Side-chain replacements in a nanobody directed at a Rhodocytophaga aerolata response regulator

A phenylalanine on a β-strand was the most distinctive residue of the site examined here, an aromatic side chain amid a surface formed by that strand and the neighbouring loops and helices. The target was a response regulator from Rhodocytophaga aerolata, possibly a single domain of the protein, and the binder was a nanobody of 119 residues. All structures and binding effects described here were predicted by computation, not measured.

Target sequence: MKNVTTILIVDDDEASSYLIKDTLQELAITDKVKTVYNGKQALDYLEATLGTTQADESEQGTTLILLDLNMPVMNGFEFLDEFTANYESILNKVSICILTSSVSSKDISRAGRYSIAGFITKPLTVDNLLPILEKER

Starting nanobody: QVKLEESGGGLVQAGRSLRLSCAASEHTGDSYLLGWFRQAPGKERESVAVIEGLNGSTSYADSVKGRFTISRDNAKKTLYLQMNSLKPEDTAVYYCAAIPLRVPNSESWGQGTQVTVSS

A model of the two together, with the target as the first chain:
């Protein structure tokens, strides 16, 4: 099991987030699960929680982001653009898995512009998430 | 970069089947998003079927659900598209693609194989 200590769900759909939490509870890999509803809230959370990390943080675990692409305010790709451009100091503490209800060829090609840990078409299941958690970073 | 080569296209009557193959020059392993895409004349390229290499998650375009199946054989370094119940609307050049998940801007595409479905 990869050393994932926090899971951040970034998804504006409450029903989707509930099902995701249910799957995460079954896996029982961490009790630190946070939900936000758009990319802006995700950036705010990451800055607040990872922006002041201490020098001995090499032993700190990874934050896994389960990122929906279609959201209001700041969508998943807008989040990826902003995060990768302006949050360099915390990039190595975060792994991103895209979790989306549908894919177009444009979305697939655009996802290839980023370093992501996985790409899952909803619904999230134990079977499709567990291999991502087990792969070392 | 992995190199990709499609095969198995051709002319086929509506209602029949074809199986496309995509051979990779090296193992794509678990860290790739793999897929089949198509482009009909005068249209934009669209995704047909995608499989995530690590977790096996698949996605299909609505127009092919129930008729097409994506699969892979890691030992043979080959991605497949089984296309059943073909329709004239499936006529297109079919491309395979391999998109490394952890290495940005390193996607690879094949040259394409023509599929023509006659009525």
């Amino acid at each position: 099991m990869k050393n994932v200590t926090t899971i951040l769900i970034v998804d504006d759909d409450e029903a989707s987030s509930y099902l995701i939490k249910d799957t995460l509870q079954e896996l029982a890999i961490t009790d630190k699960v946070k939900t936000v509803y758009n990319g802006k809230q995700a950036l705010d959370y990451l800055e607040a929680t990872l922006g002041t990390t201490q020098a001995d943080e090499s032993e700190q675990g990874t934050t896994l982001i389960l990122l929906d692409l279609n959201m209001p305010v700041m969508n998943g790709f807008e989040f990826l653009d902003e995060f990768t451009a302006n949050y360099e100091s915390i990039l190595n503490k975060v792994s991103i898995c895209i979790l989306t209800s549908s894919v177009s060829s444009k979305d697939i090609s655009r996802a290839g512009r980023y370093s992501i840990a996985g790409f899952i078409t909803k619904p999230l299941t134990v079977d499709n998430l567990l291999p991502i958690l087990e792969k070392e970073r | 970069q992995v190199k990709l080569e499609e095969s198995g296209g051709g002319l086929v009557q509506a209602g029949r089947s074809l199986r496309l193959s995509c051979a990779a020059s090296e193992h794509t392993g678990d860290s790739y998003l793999l897929g089949w895409f198509r482009q009909a004349p005068g249209k934009e390229r669209e995704s047909v079927a995608v499989i995530e290499g690590l977790n096996g998650s698949t996605s299909y375009a609505d127009s092919v659900k129930g008729r097409f199946t994506i699969s892979r054989d890691n030992a043979k370094k080959t991605l497949y598209l089984q296309m059943n119940s073909l329709k004239p609307e499936d006529t297109a050049v079919y491309y395979c693609a391999a998109i490394p998940l952890r290495v940005p801007n390193s996607e690879s595409w094949g040259q394409g194989t023509q599929v023509t479905v006659s009525s």

Residues were numbered sequentially along each chain, without an antibody numbering scheme. Each variant was made from the best design up to that point, called the template, and was compared with it.

In the starting model, the nanobody's Leu33 in CDR1 and Glu52 in CDR2 lay against that phenylalanine, target Phe119. Other CDR2 residues reached target Thr121 and the helix bearing Asn128, Pro131 and Ile132. CDR3 followed the target from Ile108 to Ala117, and framework residues met the target helix at Ser105 and Ile108.

In the variant combining S31I in CDR1 with L101F, R102I and N105D in CDR3, the predicted association with the target was much weaker than in the template. Binder Ser31 had made no steady contact, but Leu101 and Asn105 had formed backbone hydrogen bonds with target Ile116 and Gly112, respectively, and binder Arg102 had rested on target Ala117. The variant could not be placed reliably on the target, and the loss could not be assigned to any one replacement. The template was retained.

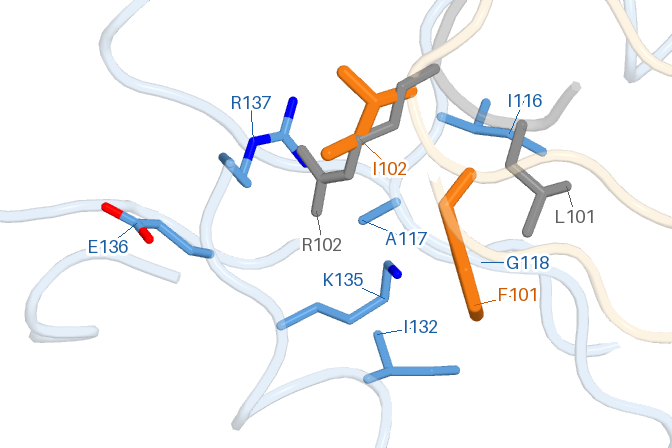
R102I and L101F near target Ile116, Ala117, Gly118 and Glu136, with old side chains in gray, new ones in orange and target residues in blue. Dashes in these pictures mark polar contacts in a single prediction; the text goes by what most predictions agree on, which may be fewer bonds.

The expected effect of L101F alone was that binding became stronger. The leucine had lain against target Ile116, whereas the phenylalanine extended over Ile116, Ala117 and Gly118. The backbone hydrogen bond with target Ile116 passed from binder position 101 to its neighbour Arg102, and binder Pro104 lost contact with target Arg113. Alanine and glycine leave the main chain accessible, so a broad, flat ring plausibly covered this stretch better than a branched side chain. L101F was carried forward, showing that an unfavourable combination could conceal a useful replacement.

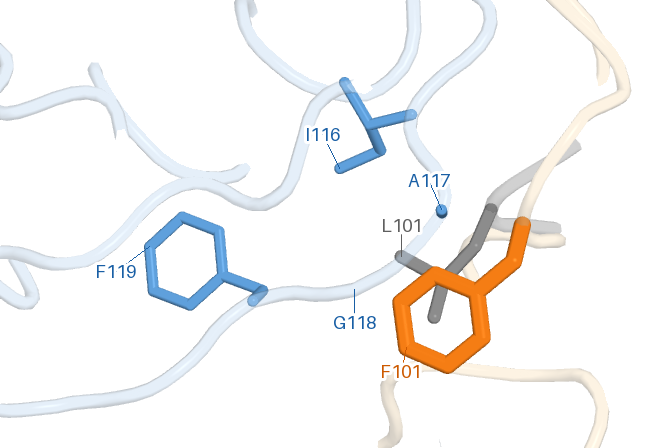
L101F beside target Ile116, Ala117, Gly118 and Phe119.

Computed for S31N in CDR1, L54A and S59P in CDR2, and I99F in CDR3 together was tighter binding to the target. Binder Asn31 formed a hydrogen bond with target Lys135, where serine had had no steady partner. Binder Ala54 touched target Pro131 in place of the leucine's contacts with Ile132 and Lys135. Binder Pro59 gave up the serine's hydrogen bond to target Thr121 but lay against both Thr121 and Val103, and binder Phe99 kept the contact with target Ile108.

Around these replacements, binder Glu52 gained contact with target Ile120 and hydrogen bonds to the side chain and backbone of Thr121. Binder Asp30 lost a salt bridge with target Lys135, and binder Asn55 lost its hydrogen bond to target Asn128 and its contact with Pro131. Better seating of CDR2 on the strand may have outweighed the losses, although no replacement was tested separately. All four entered the template.

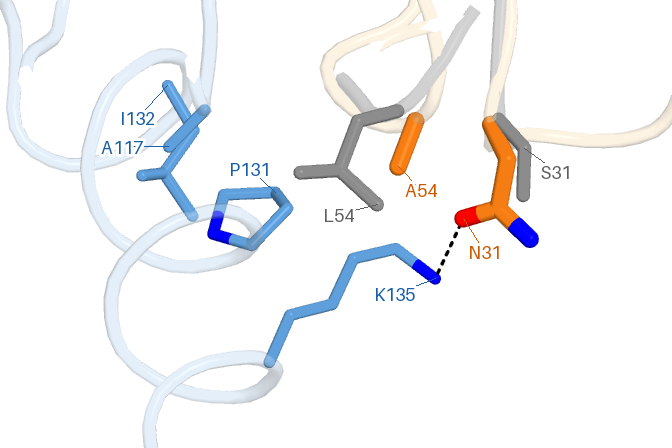
L54A and S31N with target Ala117, Pro131, Ile132 and Lys135.

For the F101T variant, binding to the target was predicted to deteriorate sharply. The CDR3 ring had covered target Ala117 and Gly118, but threonine only grazed Ile116 and Ala117. Binder Asn31 lost its hydrogen bond to target Lys135 and binder Glu52 lost part of its hold on the strand, while binder Ala54 and Asn55 gained contacts on the adjacent helix. Together with the earlier comparison against leucine, this suggested that position 101 benefited from a large nonpolar surface. Phe101 was kept.

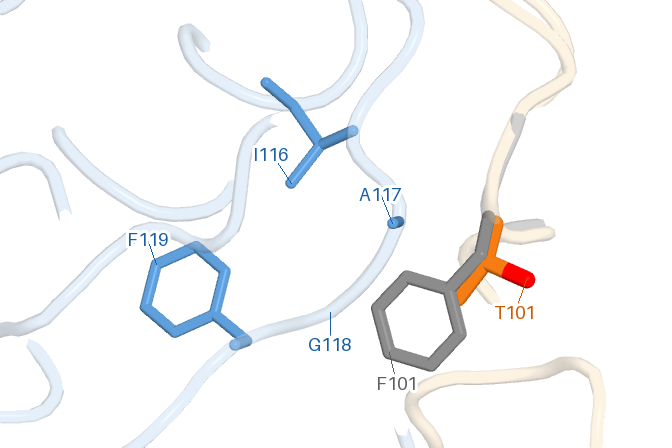
F101T beside target Ile116, Ala117, Gly118 and Phe119.

Relative to the template, the variant carrying D30E in CDR1, V50I in CDR2, and R102L and P104V in CDR3 was predicted to bind far worse. Binder Asp30 and Val50 had been only marginally in contact. Binder Arg102, however, had made backbone hydrogen bonds to target Ser115 and Ile116, lain on Ala117 and formed a salt bridge with Glu136, and binder Pro104 had rested on target Tyr114 and Ser115. The CDR3 replacements therefore had more to disturb, but no dependable arrangement of the complex emerged to test that inference. None of the four was adopted.

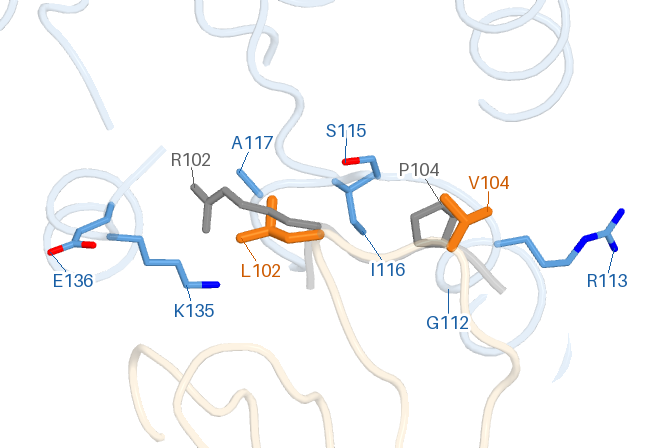
R102L and P104V with target Gly112, Arg113, Ser115, Ile116, Ala117 and Glu136.

The R102S variant's predicted affinity for the target was lower than that of the template. Serine preserved the backbone hydrogen bonds to target Ser115 and Ile116, but lost the contact with Ala117 and the salt bridge with Glu136. CDR2 gained contacts with target Ile132 and Lys135, while binder Asn31 lost its hydrogen bond and binder Glu52 some of its strand contacts. The side chain at position 102 thus appeared to contribute something beyond main-chain pairing, and the template stayed as it was.

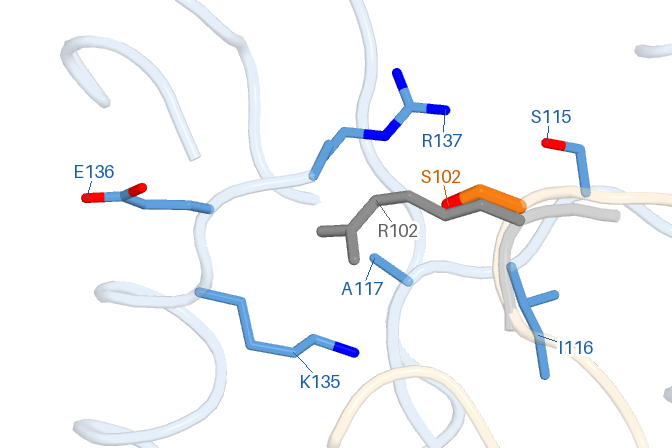
R102S near target Ser115, Ile116, Ala117 and Glu136.

In the E52A variant, the modelled interaction with the target was much weaker than in the template. The CDR2 glutamate had lain against target Ile120 and hydrogen-bonded to both the backbone and side chain of Thr121, whereas alanine merely brushed Phe119. A new hydrogen bond from binder Ser57 to target Thr121 evidently did not compensate, and binder Phe37 and Asn55 lost contact with target Ile108 and Asn128, respectively. A methyl group presumably lacked the reach and the hydrogen-bond acceptors needed at this strand. Glu52 was retained.

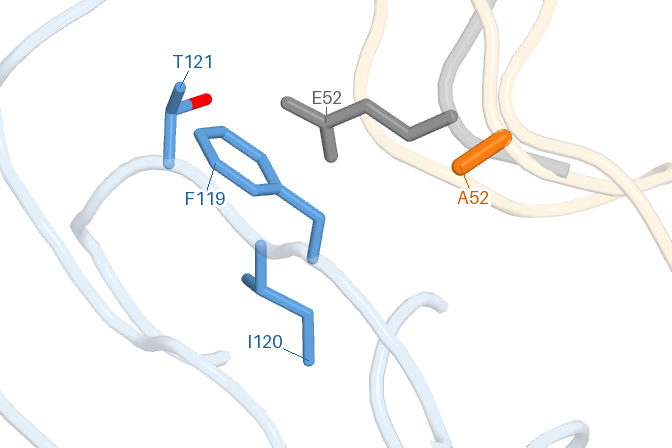
E52A facing target Phe119, Ile120 and Thr121.

The expected effect of L33Q in CDR1 was that binding became weaker. Glutamine kept the leucine's contact with target Phe119 and added one with Ile108, so the contacts alone did not explain the decline. One possible reason was the cost of holding a polar amide between hydrophobic side chains, which could not replace its hydrogen bonds to water. The replacement was not kept.

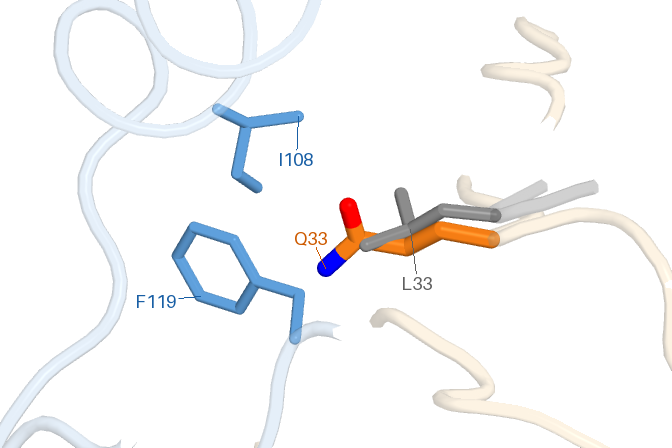
L33Q with target Ile108 and Phe119.

For the CDR3 combination F99R, F101I, R102K and S106D, the computed result was much weaker binding. In the template, binder Phe99 had met target Ile108, binder Phe101 and Arg102 had held the target stretch from Ser115 to Gly118, and binder Ser106 had just reached target Gly112. The variant had no well-defined position on the target. Placing a charge beside target Ile108 and removing the ring at binder position 101 were both plausible causes, but they could not be separated from the other changes. The template was unchanged.

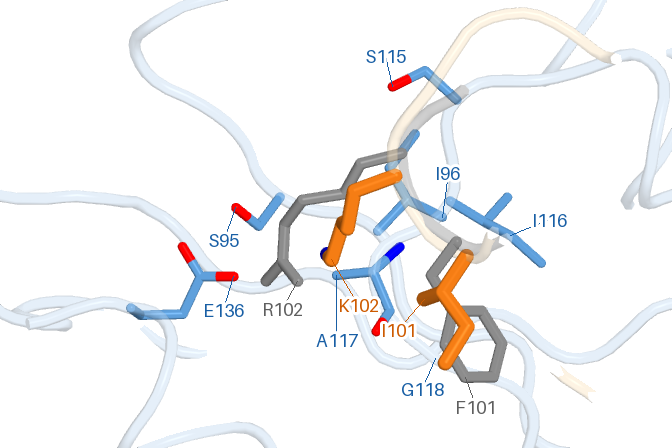
R102K and F101I, superimposed on the template's pose, near target Ser115, Ile116, Ala117, Gly118 and Glu136.

For the L33V variant, modelled binding to the target deteriorated greatly. Valine touched target Ile108 but no longer reached Phe119. Binder Asn31 and Arg102 lost hydrogen bonds to target Lys135 and Ser115, respectively, although binder Asn55 and Phe99 made new contacts. Since valine is also nonpolar, hydrophobicity alone seemed insufficient at this CDR1 position. Leucine, which was retained, apparently combined the reach that valine lacked with the nonpolar tip that glutamine lacked.

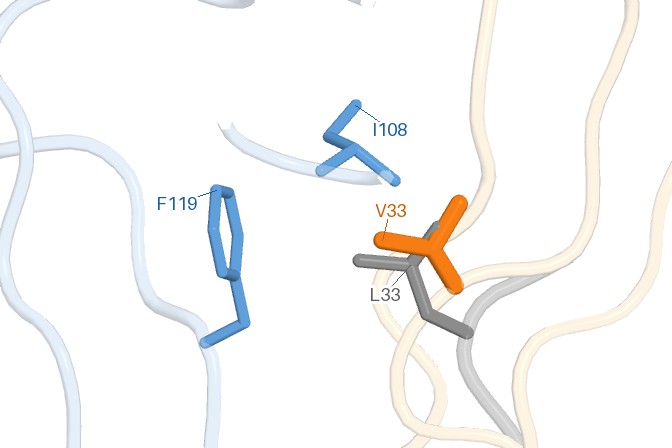
L33V with target Ile108 and Phe119.

Relative to the template, the S57N variant was predicted to bind better. The CDR2 serine had had no steady contact in the template, and asparagine made only a glancing one with target Thr121. Nearby, binder Asn55 recovered its hydrogen bond to the backbone of target Asn128. The direct contact explained little, and the benefit may have arisen indirectly through the conformation of the loop. S57N was carried forward.

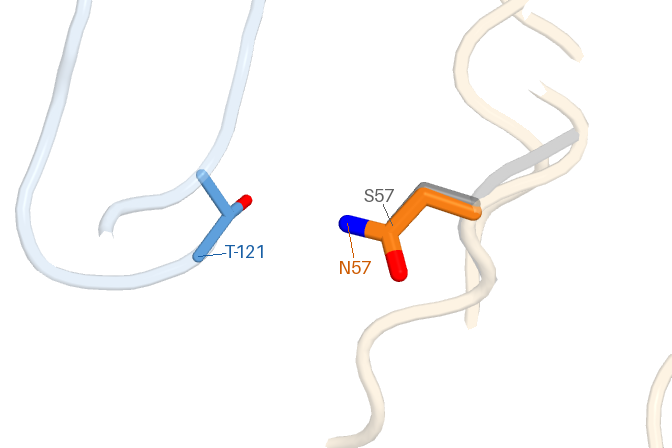
S57N beside target Thr121.

The V50S variant's modelled affinity for the target was lower than the template's. The CDR2 valine had lightly touched target Val103 and Ile108, whereas serine made no persistent contact; elsewhere, binder Phe99 gained one with target Ser109. Even a loosely fitting nonpolar group may have helped to shield these hydrophobic target residues, a role poorly suited to a small hydroxyl side chain. Val50 was kept.

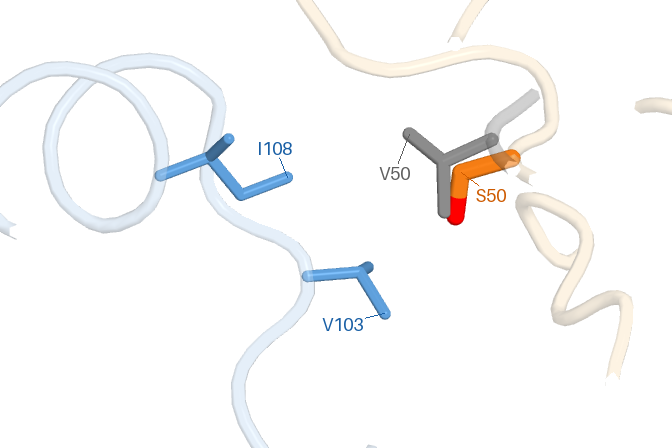
V50S opposite target Val103 and Ile108.

In the R102Y variant, the predicted association with the target was stronger than in the template. Tyrosine maintained the CDR3 backbone hydrogen bonds to target Ser115 and Ile116 and the contact with Ala117, and exchanged the salt bridge with Glu136 for packing against Arg137. Binder Asn31 gained a hydrogen bond to the backbone of target Glu136, and both it and binder Ala54 settled against target Lys135. The salt bridge was thus dispensable. Read alongside R102S, the result suggested that packing surface mattered more here than positive charge, and aromatic rings commonly associate well with arginine. R102Y entered the template.

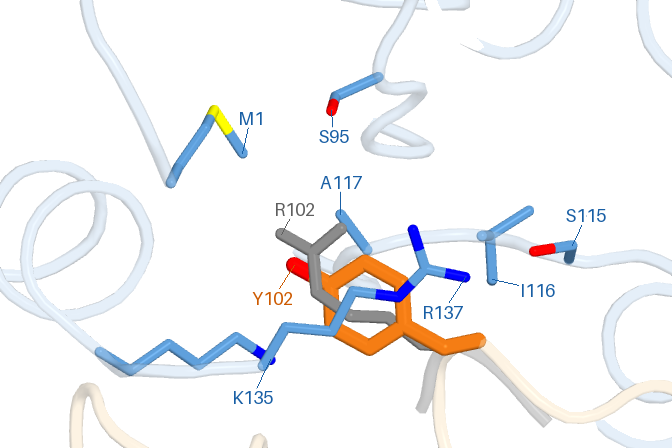
R102Y among target Ser115, Ile116, Ala117, Lys135 and Arg137.

The expected effect of N105T in CDR3 was that binding became much weaker. The asparagine had formed a backbone-to-backbone hydrogen bond with target Gly112, and with threonine no reliable complex was obtained. Because that bond did not involve the side chain, the contacts offered no direct explanation. Asparagine tolerates backbone conformations that are difficult for a β-branched residue, so the shape of the loop may have been affected. Asn105 was retained.

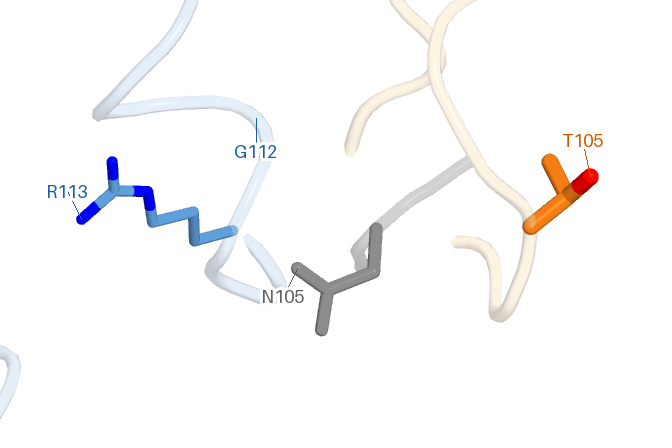
N105T, superimposed on the template's pose, beside target Gly112 and Arg113.

Computed for E52N was much weaker binding to the target. The glutamate had engaged target Ile120 and Thr121, and the variant could not be positioned with confidence. Asparagine can form hydrogen bonds, but it is shorter than glutamate and uncharged. Taken with E52A, this implied that the CDR2 position depended on glutamate's length, its carboxylate or both. The replacement was not adopted.

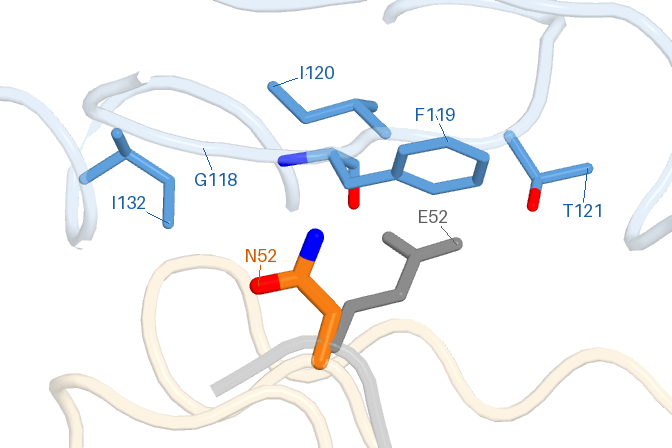
E52N, superimposed on the template's pose, near target Phe119, Ile120, Thr121 and Ile132.

For the variant with N55F in CDR2 and F99V, F101T and Y102Q in CDR3, binding was predicted to deteriorate severely. Binder Asn55 had hydrogen-bonded to target Asn128 and lain against Pro131 and Ile132, while the CDR3 rings had covered target Ile108, Ile116 to Phe119, and Arg137. No trustworthy placement was found for the variant. F101T had been very unfavourable by itself and probably contributed again, but the effects of the other replacements remained unresolved. The template was kept.

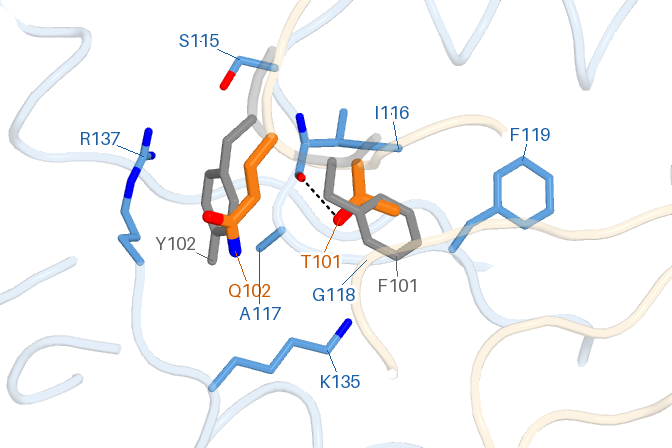
F101T and Y102Q with target Ser115 to Phe119, Lys135 and Arg137.

The best design overall carried S31N, L54A, S57N, S59P, I99F, L101F and R102Y. It was predicted to bind far better than the starting nanobody, and its interface was modelled with confidence.

Final nanobody: QVKLEESGGGLVQAGRSLRLSCAASEHTGDNYLLGWFRQAPGKERESVAVIEGANGNTPYADSVKGRFTISRDNAKKTLYLQMNSLKPEDTAVYYCAAFPFYVPNSESWGQGTQVTVSS

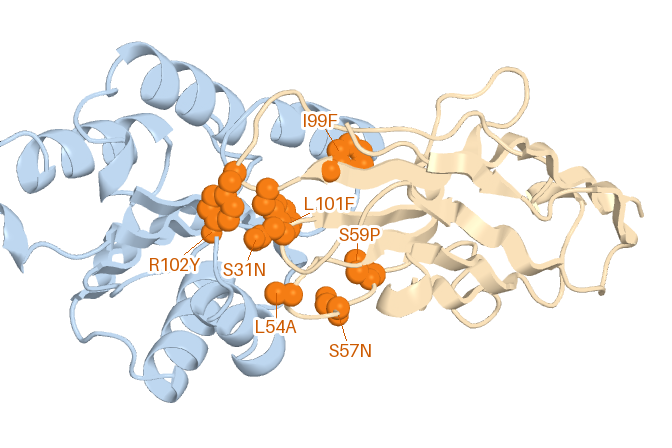
The whole final complex, with the target in pale blue, the binder in pale orange and side chains that differ from the start as orange spheres.

The predictions favoured a binder whose CDR3 hydrogen-bonded through its backbone to target Gly112, Ser115 and Ile116 and covered the adjoining surface with aromatic rings. Binder position 101 did best with phenylalanine over target Ile116 to Phe119, and position 102 with tyrosine against target Ala117 and Arg137. Along the target strand, they favoured binder Leu33 against Phe119 and binder Glu52 hydrogen-bonded to Thr121. Binder Asn105, Asn57 and Val50 were also preferred to the alternatives tried, despite little side-chain contact. Binder Asn31, Ala54, Pro59 and Phe99 were supported only as a group. The modelled interface further included binder Asn55 on the helix at target Asn128, binder Pro104 on target Tyr114, and framework contacts such as Phe37 on target Ile108 and a salt bridge from Glu44 to target Lys106, none of them tested singly.

The predictions disfavoured shorter side chains at binder positions 33 and 52, small polar ones at 101 and 102, polar groups at 33 and 50 facing the target's hydrophobic residues, and threonine at 105. Every variant that replaced several CDR3 residues at once was predicted to bind far worse, whereas single aromatic replacements at positions 101 and 102, which preserved the loop's backbone pairing with the target, were favoured.